# Side-chain substitutions in a minibinder against a Providencia DUF4123 protein

The binder covered a patch of the Providencia DUF4123 domain-containing protein where strands met a helix, with hydrophobic side chains bordered by charged ones. All structures and outcomes here were computed, and experiments might tell a different story.

Target sequence: MIPKGHLYDLFTLEQIHTTASDKLYLLVNGLQYEKMTGKIIEYKKNLSMPLFLHYPNSKYASAGPWLIDVKCIDNQHLQELREIEQSAPMLSWIVSQEKIDRLALLLASHLYVSLPNNESALFRFYDPRVLNKLGDFLSEQQKSTLTTGVQKWFYVVDNQMKWFKWI

Starting binder: MKIDLAAMARRMLKKRGVVSKELEKAIEKAAGKSAKKFLKALAKAGKKVAKSSKNKEKVLETVEDIVDSIEEFFEILKNQ

A model of the two together, with the target as the first chain:
Amino acid sequence: MIPKGHLYDLFTLEQIHTTASDKLYLLVNGLQYEKMTGKIIEYKKNLSMPLFLHYPNSKYASAGPWLIDVKCIDNQHLQELREIEQSAPMLSWIVSQEKIDRLALLLASHLYVSLPNNESALFRFYDPRVLNKLGDFLSEQQKSTLTTGVQKWFYVVDNQMKWFKWI
Amino acid sequence: MKIDLAAMARRMLKKRGVVSKELEKAIEKAAGKSAKKFLKALAKAGKKVAKSSKNKEKVLETVEDIVDSIEEFFEILKNQ
Repeated sequence: MIPKGHLYDLFTLEQIHTTASDKLYLLVNGLQYEKMTGKIIEYKKNLSMPLFLHYPNSKYASAGPWLIDVKCIDNQHLQELREIEQSAPMLSWIVSQEKIDRLALLLASHLYVSLPNNESALFRFYDPRVLNKLGDFLSEQQKSTLTTGVQKWFYVVDNQMKWFKWI
Repeated sequence: MKIDLAAMARRMLKKRGVVSKELEKAIEKAAGKSAKKFLKALAKAGKKVAKSSKNKEKVLETVEDIVDSIEEFFEILKNQ
């Protein structure tokens, strides 16, 4: 049973992570993470991965979006992130069967969108405030494309747990 | 992915039960304009439709909510 509209906690996260092949990831705004914690997220093979993966853009990677496998985060740090999450929207949670490098590539392929007048912008779907509006803005096909490789995607905004995708 | 303001506004109006040929015409005419120009046109059309609507308050509130929602989304995008 998946709770609907409930504020979640760490105990509920175990219920959300339903099979041995499912992995639980954080998708984190690196800039906001640094502002709130005083720390910079670092690359760790198979455990944390920036979405800004390619060439000179990698020098901005620390301030951009990161995927972090929750298993590499001890419970004390998870609790700190959960406390920050309630006051500063900087992260969302993803359940996926994909390995981190594959999931990072899938998500990174959506980082830029075309705007009116042929302008391009960074698509900040990793910002929970943006994510929270996408149900109204995206077509069902666009949502399906954005969530390729994702089974569950949820977040907290205004002290409420929200579900972007739930299967 | 392409951000389509006209499609967004249509979906949001339909979900809230605010359907009008005048609003659709304004959305289509403003389609392709900058976000600022599109939102201004939508707000103006909403006021015009509300004057002749049995549900004046609902039309005004719905269009205002849509304009505010899209404006906030664009402000979040611009804060890079």

The binder had 80 residues, so every higher residue number belongs to the target. Each trial was compared with the parent sequence, the best design up to that point.

## Trial 1

With p.Ile3Met, computed binding went up. This N-terminal loop residue kept its backbone hydrogen bond to target Ser114 and its contacts with Val113 and Leu115, and now also reached Phe123. The longer, flexible methionine probably suited that hydrophobic patch. It was carried forward.

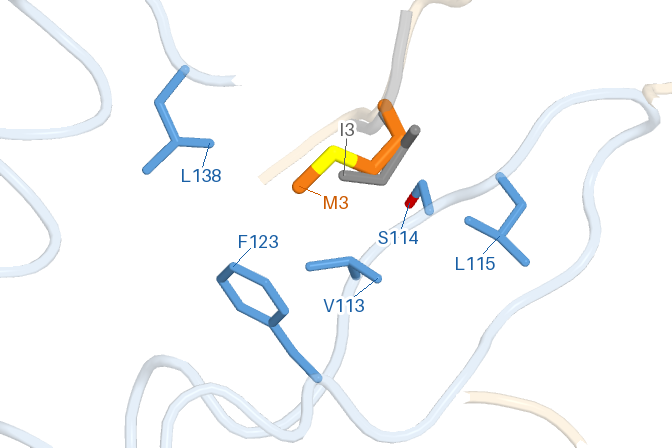
Close-up of p.Ile3Met with Val113, Leu115 and Phe123, showing the old side chain in gray, the new in orange and target residues in blue. These views use one predicted model apiece and draw its polar contacts as dashes; only those that persist from model to model count as bonds in the text.

## Trial 2

p.Met8Arg/p.Ser34Gln was predicted to be strongly deleterious, leaving no reliable pose. Met8, in helix 1, had rested against target Phe137, while loop residue Ser34 only grazed Asn117. Putting a charge at the hydrophobic contact was the likelier, though unproven, cause.

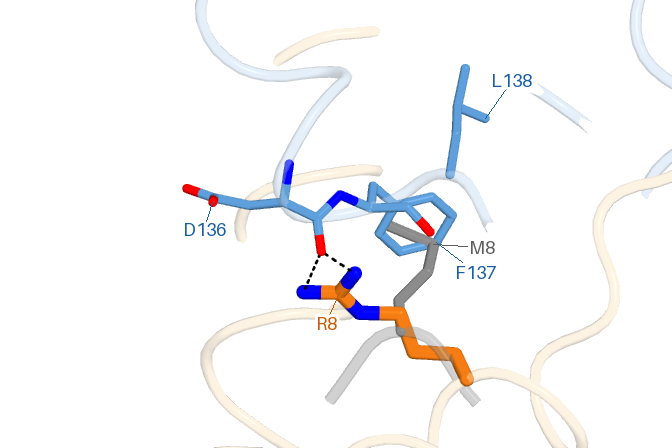
p.Met8Arg with target Asp136, Phe137 and Leu138.

## Trial 3

The modelled interaction got much weaker with p.Met12Lys/p.Gly32His. In helix 1, Met12 had contacted target Asp136 and Phe137, but lysine merely brushed Asp136. Binder Lys15 and Arg16 also lost their salt bridges to Asp136. Position 32 stayed marginal, so disruption along helix 1 seemed the better explanation.

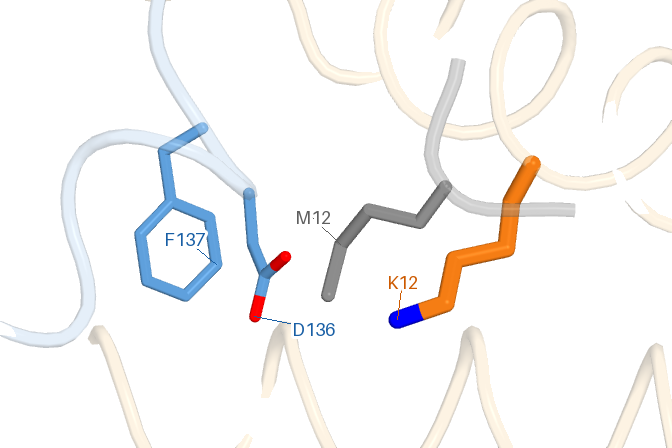
p.Met12Lys with target Asp136 and Phe137.

## Trial 4

p.Met8Phe/p.Lys37Ile/p.Ser69Phe was predicted to be strongly beneficial. Phe8 added target Asp136 to the existing Phe137 contact. In helix 4, Phe69 traded serine's hydrogen bond to Lys133 for packing against Lys133, Asp136 and Phe137. Position 37 made no lasting contact, and Met12 lost its own. Two rings around Phe137 plausibly helped, though this trial could not divide the credit. All three substitutions entered the parent sequence.

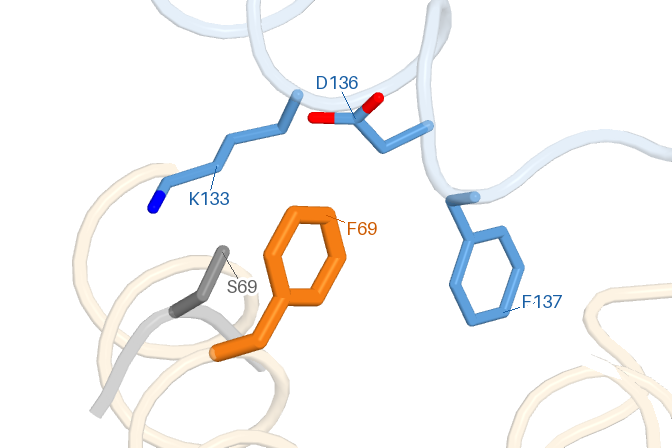
p.Ser69Phe with target Lys133, Asp136 and Phe137.

## Trial 5

Computed binding fell sharply with p.Asp4Gln/p.Phe8Ile/p.Arg11Gln. Ile8 kept target Phe137 but lost Asp136. Arg11, in helix 1, had hydrogen-bonded to the Phe137 backbone and touched Ser139, and the shorter glutamine did neither. Position 4 lost only a faint contact. The pose shifted, perhaps because helix 1 was less well anchored.

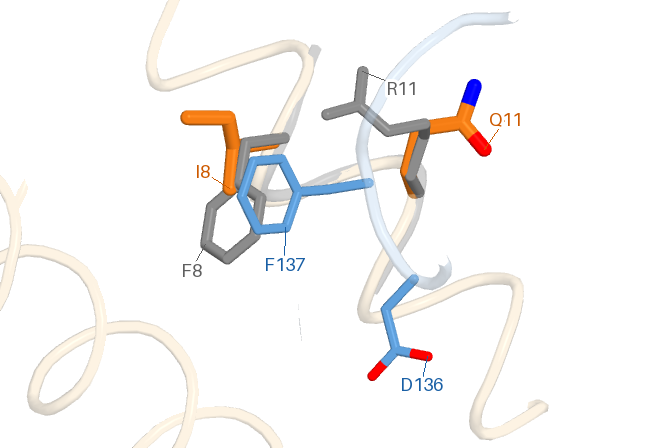
p.Arg11Gln and p.Phe8Ile with target Asp136 and Phe137, the old binder overlaid on the new pose.

## Trial 6

By the model, p.Met3Ile/p.Phe69Ser/p.Lys78Glu was far less likely to bind. Ile3 lost target Leu115 and Phe137, and Ser69 only skimmed Phe137 where the ring had met three residues. Position 78 remained peripheral. Thinner hydrophobic packing at two sites probably accounted for the drop.

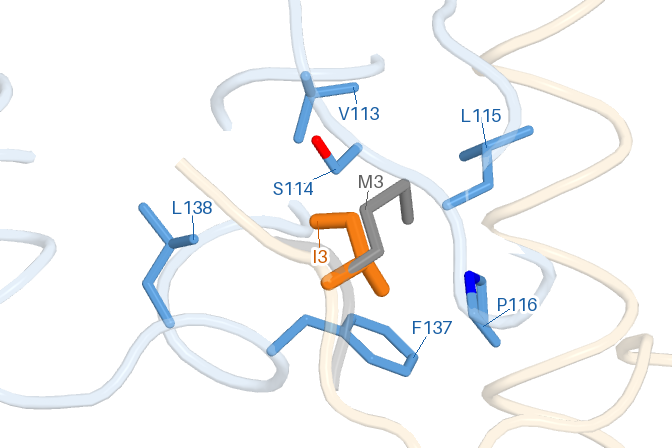
p.Met3Ile with target Val113, Leu115 and Phe137.

## Trial 7

p.Met3Ile/p.Gly17Asp/p.Ile76Gly was predicted to be deleterious. This time Ile3 kept methionine's contacts, and position 17 stayed off the interface. Ile76, in the binder's strand, had lain against target Arg129, Val130 and Lys133, with a backbone hydrogen bond to Arg124. Glycine lost all of these and the pose moved, making it the main suspect.

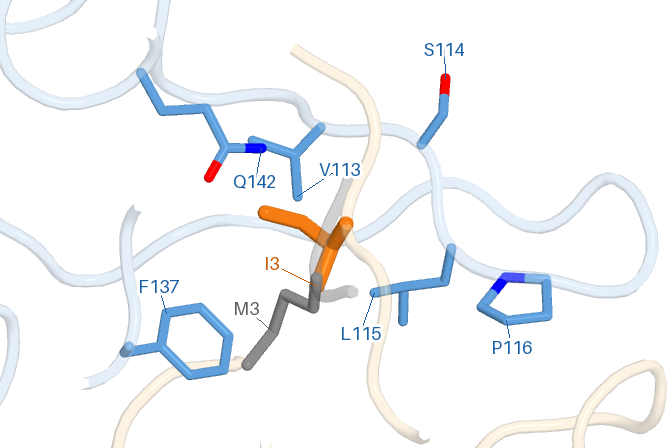
p.Met3Ile with target Val113, Ser114, Leu115 and Phe137.

## Trial 8

With p.Arg11His/p.Phe69Val, computed binding went down steeply. His11 bonded to the backbone of target Asp136 instead of Phe137 and lost Ser139, while Val69 reached only Phe137. The binder shifted, possibly because neither shorter side chain could span the original contacts.

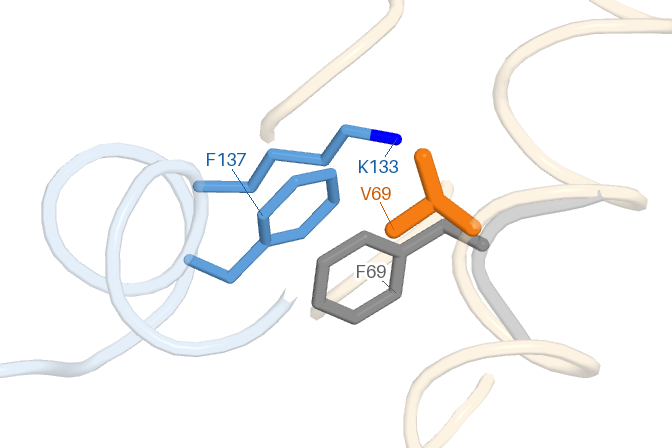
p.Phe69Val with target Lys133 and Phe137, the old binder overlaid on the new pose.

## Trial 9

p.Phe8Lys/p.Arg11Lys/p.Phe69Ile made the modelled interaction far weaker, and no dependable pose emerged. All three original residues had engaged target Phe137. Removing both rings and placing a charge at position 8 probably dismantled that cluster, so lysine at position 11 could not be judged separately.

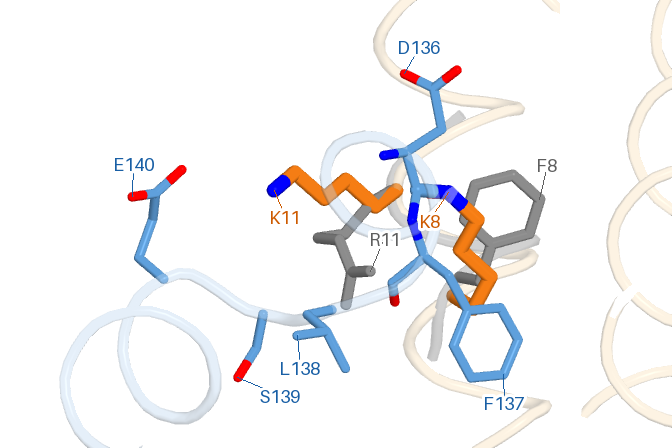
p.Phe8Lys and p.Arg11Lys with target Asp136, Phe137 and Ser139.

## Trial 10

On its own, p.Ile76Gln was predicted to be strongly deleterious. Glutamine kept target Lys133 but lost Arg129, Val130 and the backbone bond to Arg124. A polar amide apparently suited the surface around Val130 less than a branched hydrocarbon did.

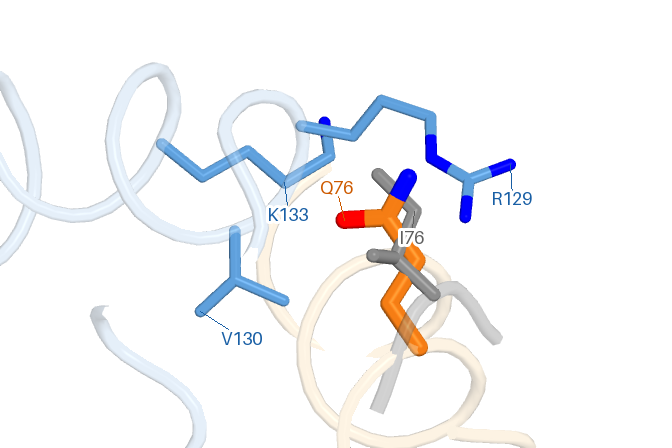
p.Ile76Gln with target Arg129, Val130 and Lys133.

## Trial 11

p.Phe8Leu lowered computed binding greatly. Leucine still met target Phe137 but not Asp136, and the binder's distant C-terminal segment lost backbone bonds to Arg124 and Arg129. In this parent sequence, hydrophobicity alone seemed unable to replace the broad ring.

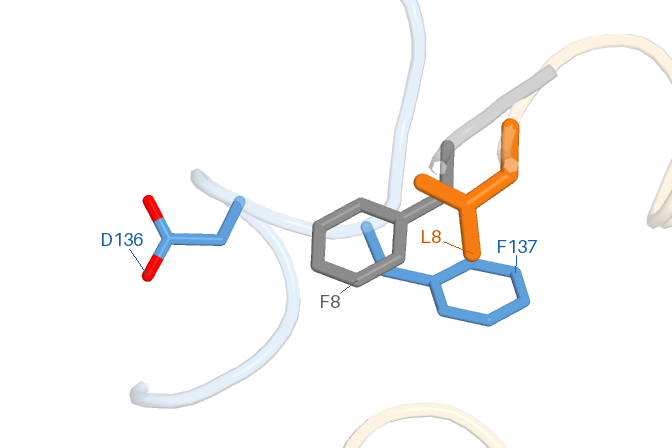
p.Phe8Leu with target Asp136 and Phe137.

## Trial 12

The model made p.Arg11Asn/p.Glu72Ser/p.Phe74His much less likely to bind. Asn11 kept the bond to target Phe137 but lost Ser139. In helix 4, Ser72 gave up glutamate's salt bridge to Lys133, and strand residue 74 moved from Pro116 to Leu122. New backbone bonds to Leu122 and Arg124 in the shifted pose apparently did not compensate.

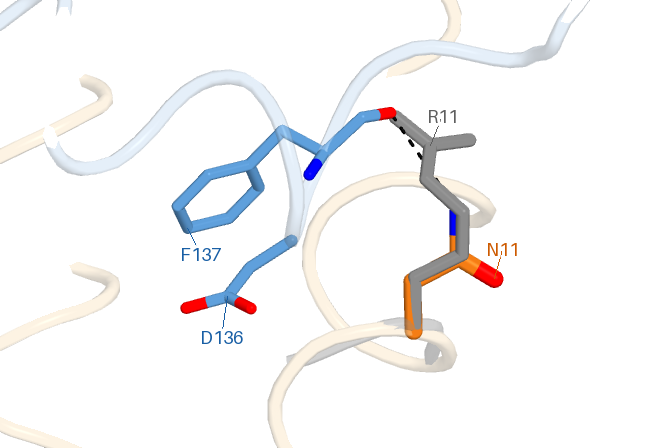
p.Arg11Asn with target Asp136 and Phe137, the old binder overlaid on the new pose.

## Trial 13

p.Met12Lys/p.Ile76Val was predicted to be roughly neutral. Unlike in trial 3, Met12 had no stable contact to lose. Val76 dropped target Lys133 but preserved Arg129, Val130 and the Arg124 bond, suggesting that a smaller branched side chain sufficed. The parent sequence stayed unchanged.

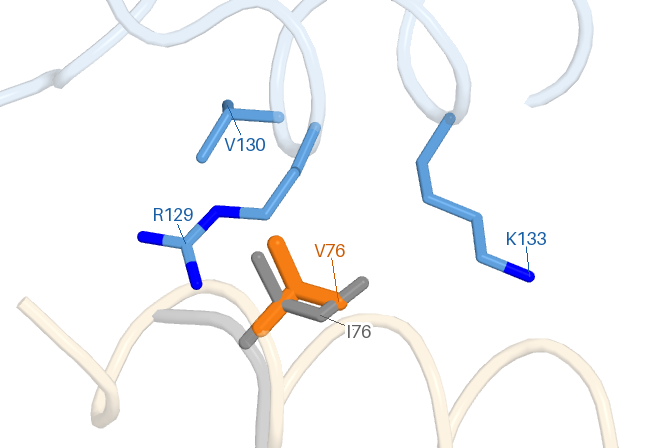
p.Ile76Val with target Arg129, Val130 and Lys133.

## Trial 14

After p.Phe8Met, the modelled interaction got much weaker. Methionine held target Phe137 but lost Asp136, and the pose shifted, with binder Leu5 leaving Phe137 and Phe74 leaving Pro116. This single reversion supported a contribution from Phe8 in trial 4.

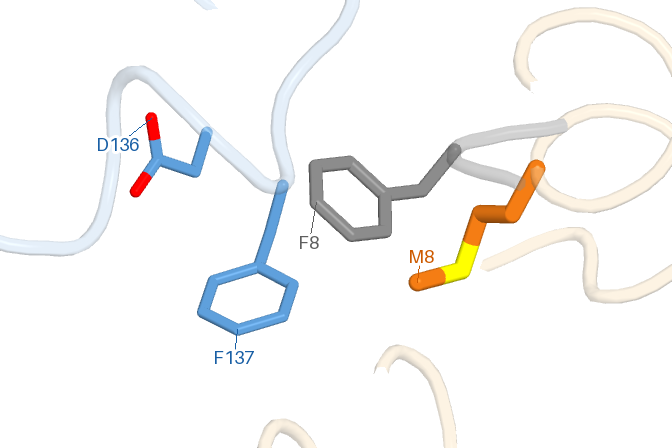
p.Phe8Met with target Asp136 and Phe137.

## Trial 15

Computed binding went up with p.Phe8Met/p.Ile76Val. Met8 again touched only target Phe137, but in a shifted pose Val76 left the target helix for strand residue Glu119, and binder Met3 exchanged Phe137 for Phe123 and Leu138. Neither substitution had helped in trials 13 and 14, so the gain seemed to depend on their combination and the rearranged binder strand. Both were carried forward.

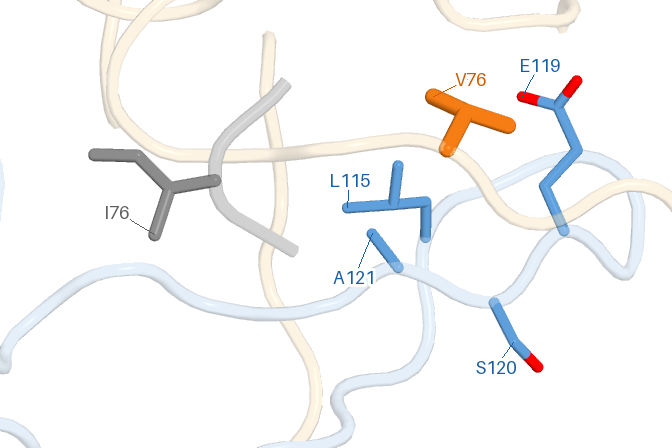
p.Ile76Val with target Glu119, Ser120 and Ala121, the old binder overlaid on the new pose.

## Trial 16

p.Met3Asp/p.Met8Phe/p.Gly32Trp was predicted to be strongly deleterious and gave no trustworthy pose. Met3 had nestled among target Val113, Leu115, Phe123 and Leu138, where a carboxylate would probably be costly. Bulk at loop position 32, near Pro116 and Asn117, or restoring Phe8 beside Phe137 could also have contributed.

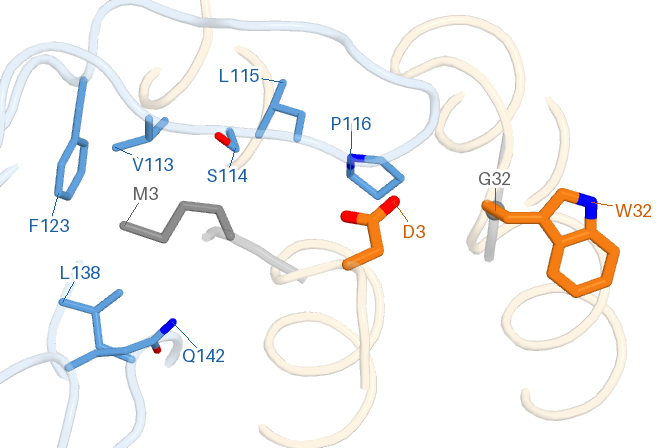
p.Met3Asp and p.Gly32Trp with target Val113, Leu115, Pro116 and Phe123, the variant overlaid on the earlier pose.

## What the predictions favored

The best design came from trial 15 and carried p.Ile3Met/p.Lys37Ile/p.Ser69Phe/p.Ile76Val. Its interface was confidently modelled, and its predicted binding was far better than at the start.

Final binder: MKMDLAAMARRMLKKRGVVSKELEKAIEKAAGKSAKIFLKALAKAGKKVAKSSKNKEKVLETVEDIVDFIEEFFEVLKNQ

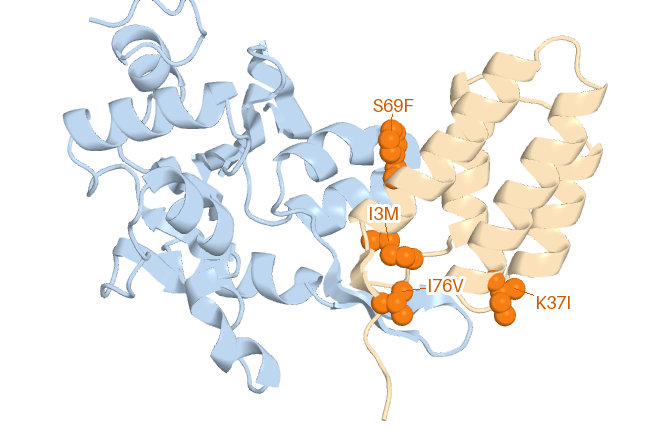
The final complex, with the target pale blue, the binder pale orange and side chains differing from the start as orange spheres.

The predictions favored hydrophobic cover for two target sites: methionine at binder position 3 for the Val113, Leu115 and Phe123 patch, and a cluster including Met8, Phe69 and Phe73 around Phe137. Position 8 depended on context, favoring phenylalanine with Ile76 but doing well as methionine with Val76. Position 76 suited a branched hydrophobic residue.

Polar contacts framed these sites. Binder Arg11 bonded to the Phe137 backbone, Lys15 and Glu72 formed salt bridges to Asp136 and Lys133, and backbone pairing engaged Ser114, Ser120, Leu122 and Arg124. The predictions argued against glutamine at position 76 and, with less certainty because substitutions came together, against glycine there, charges at positions 3 and 8, and shorter replacements for Arg11 or Phe69.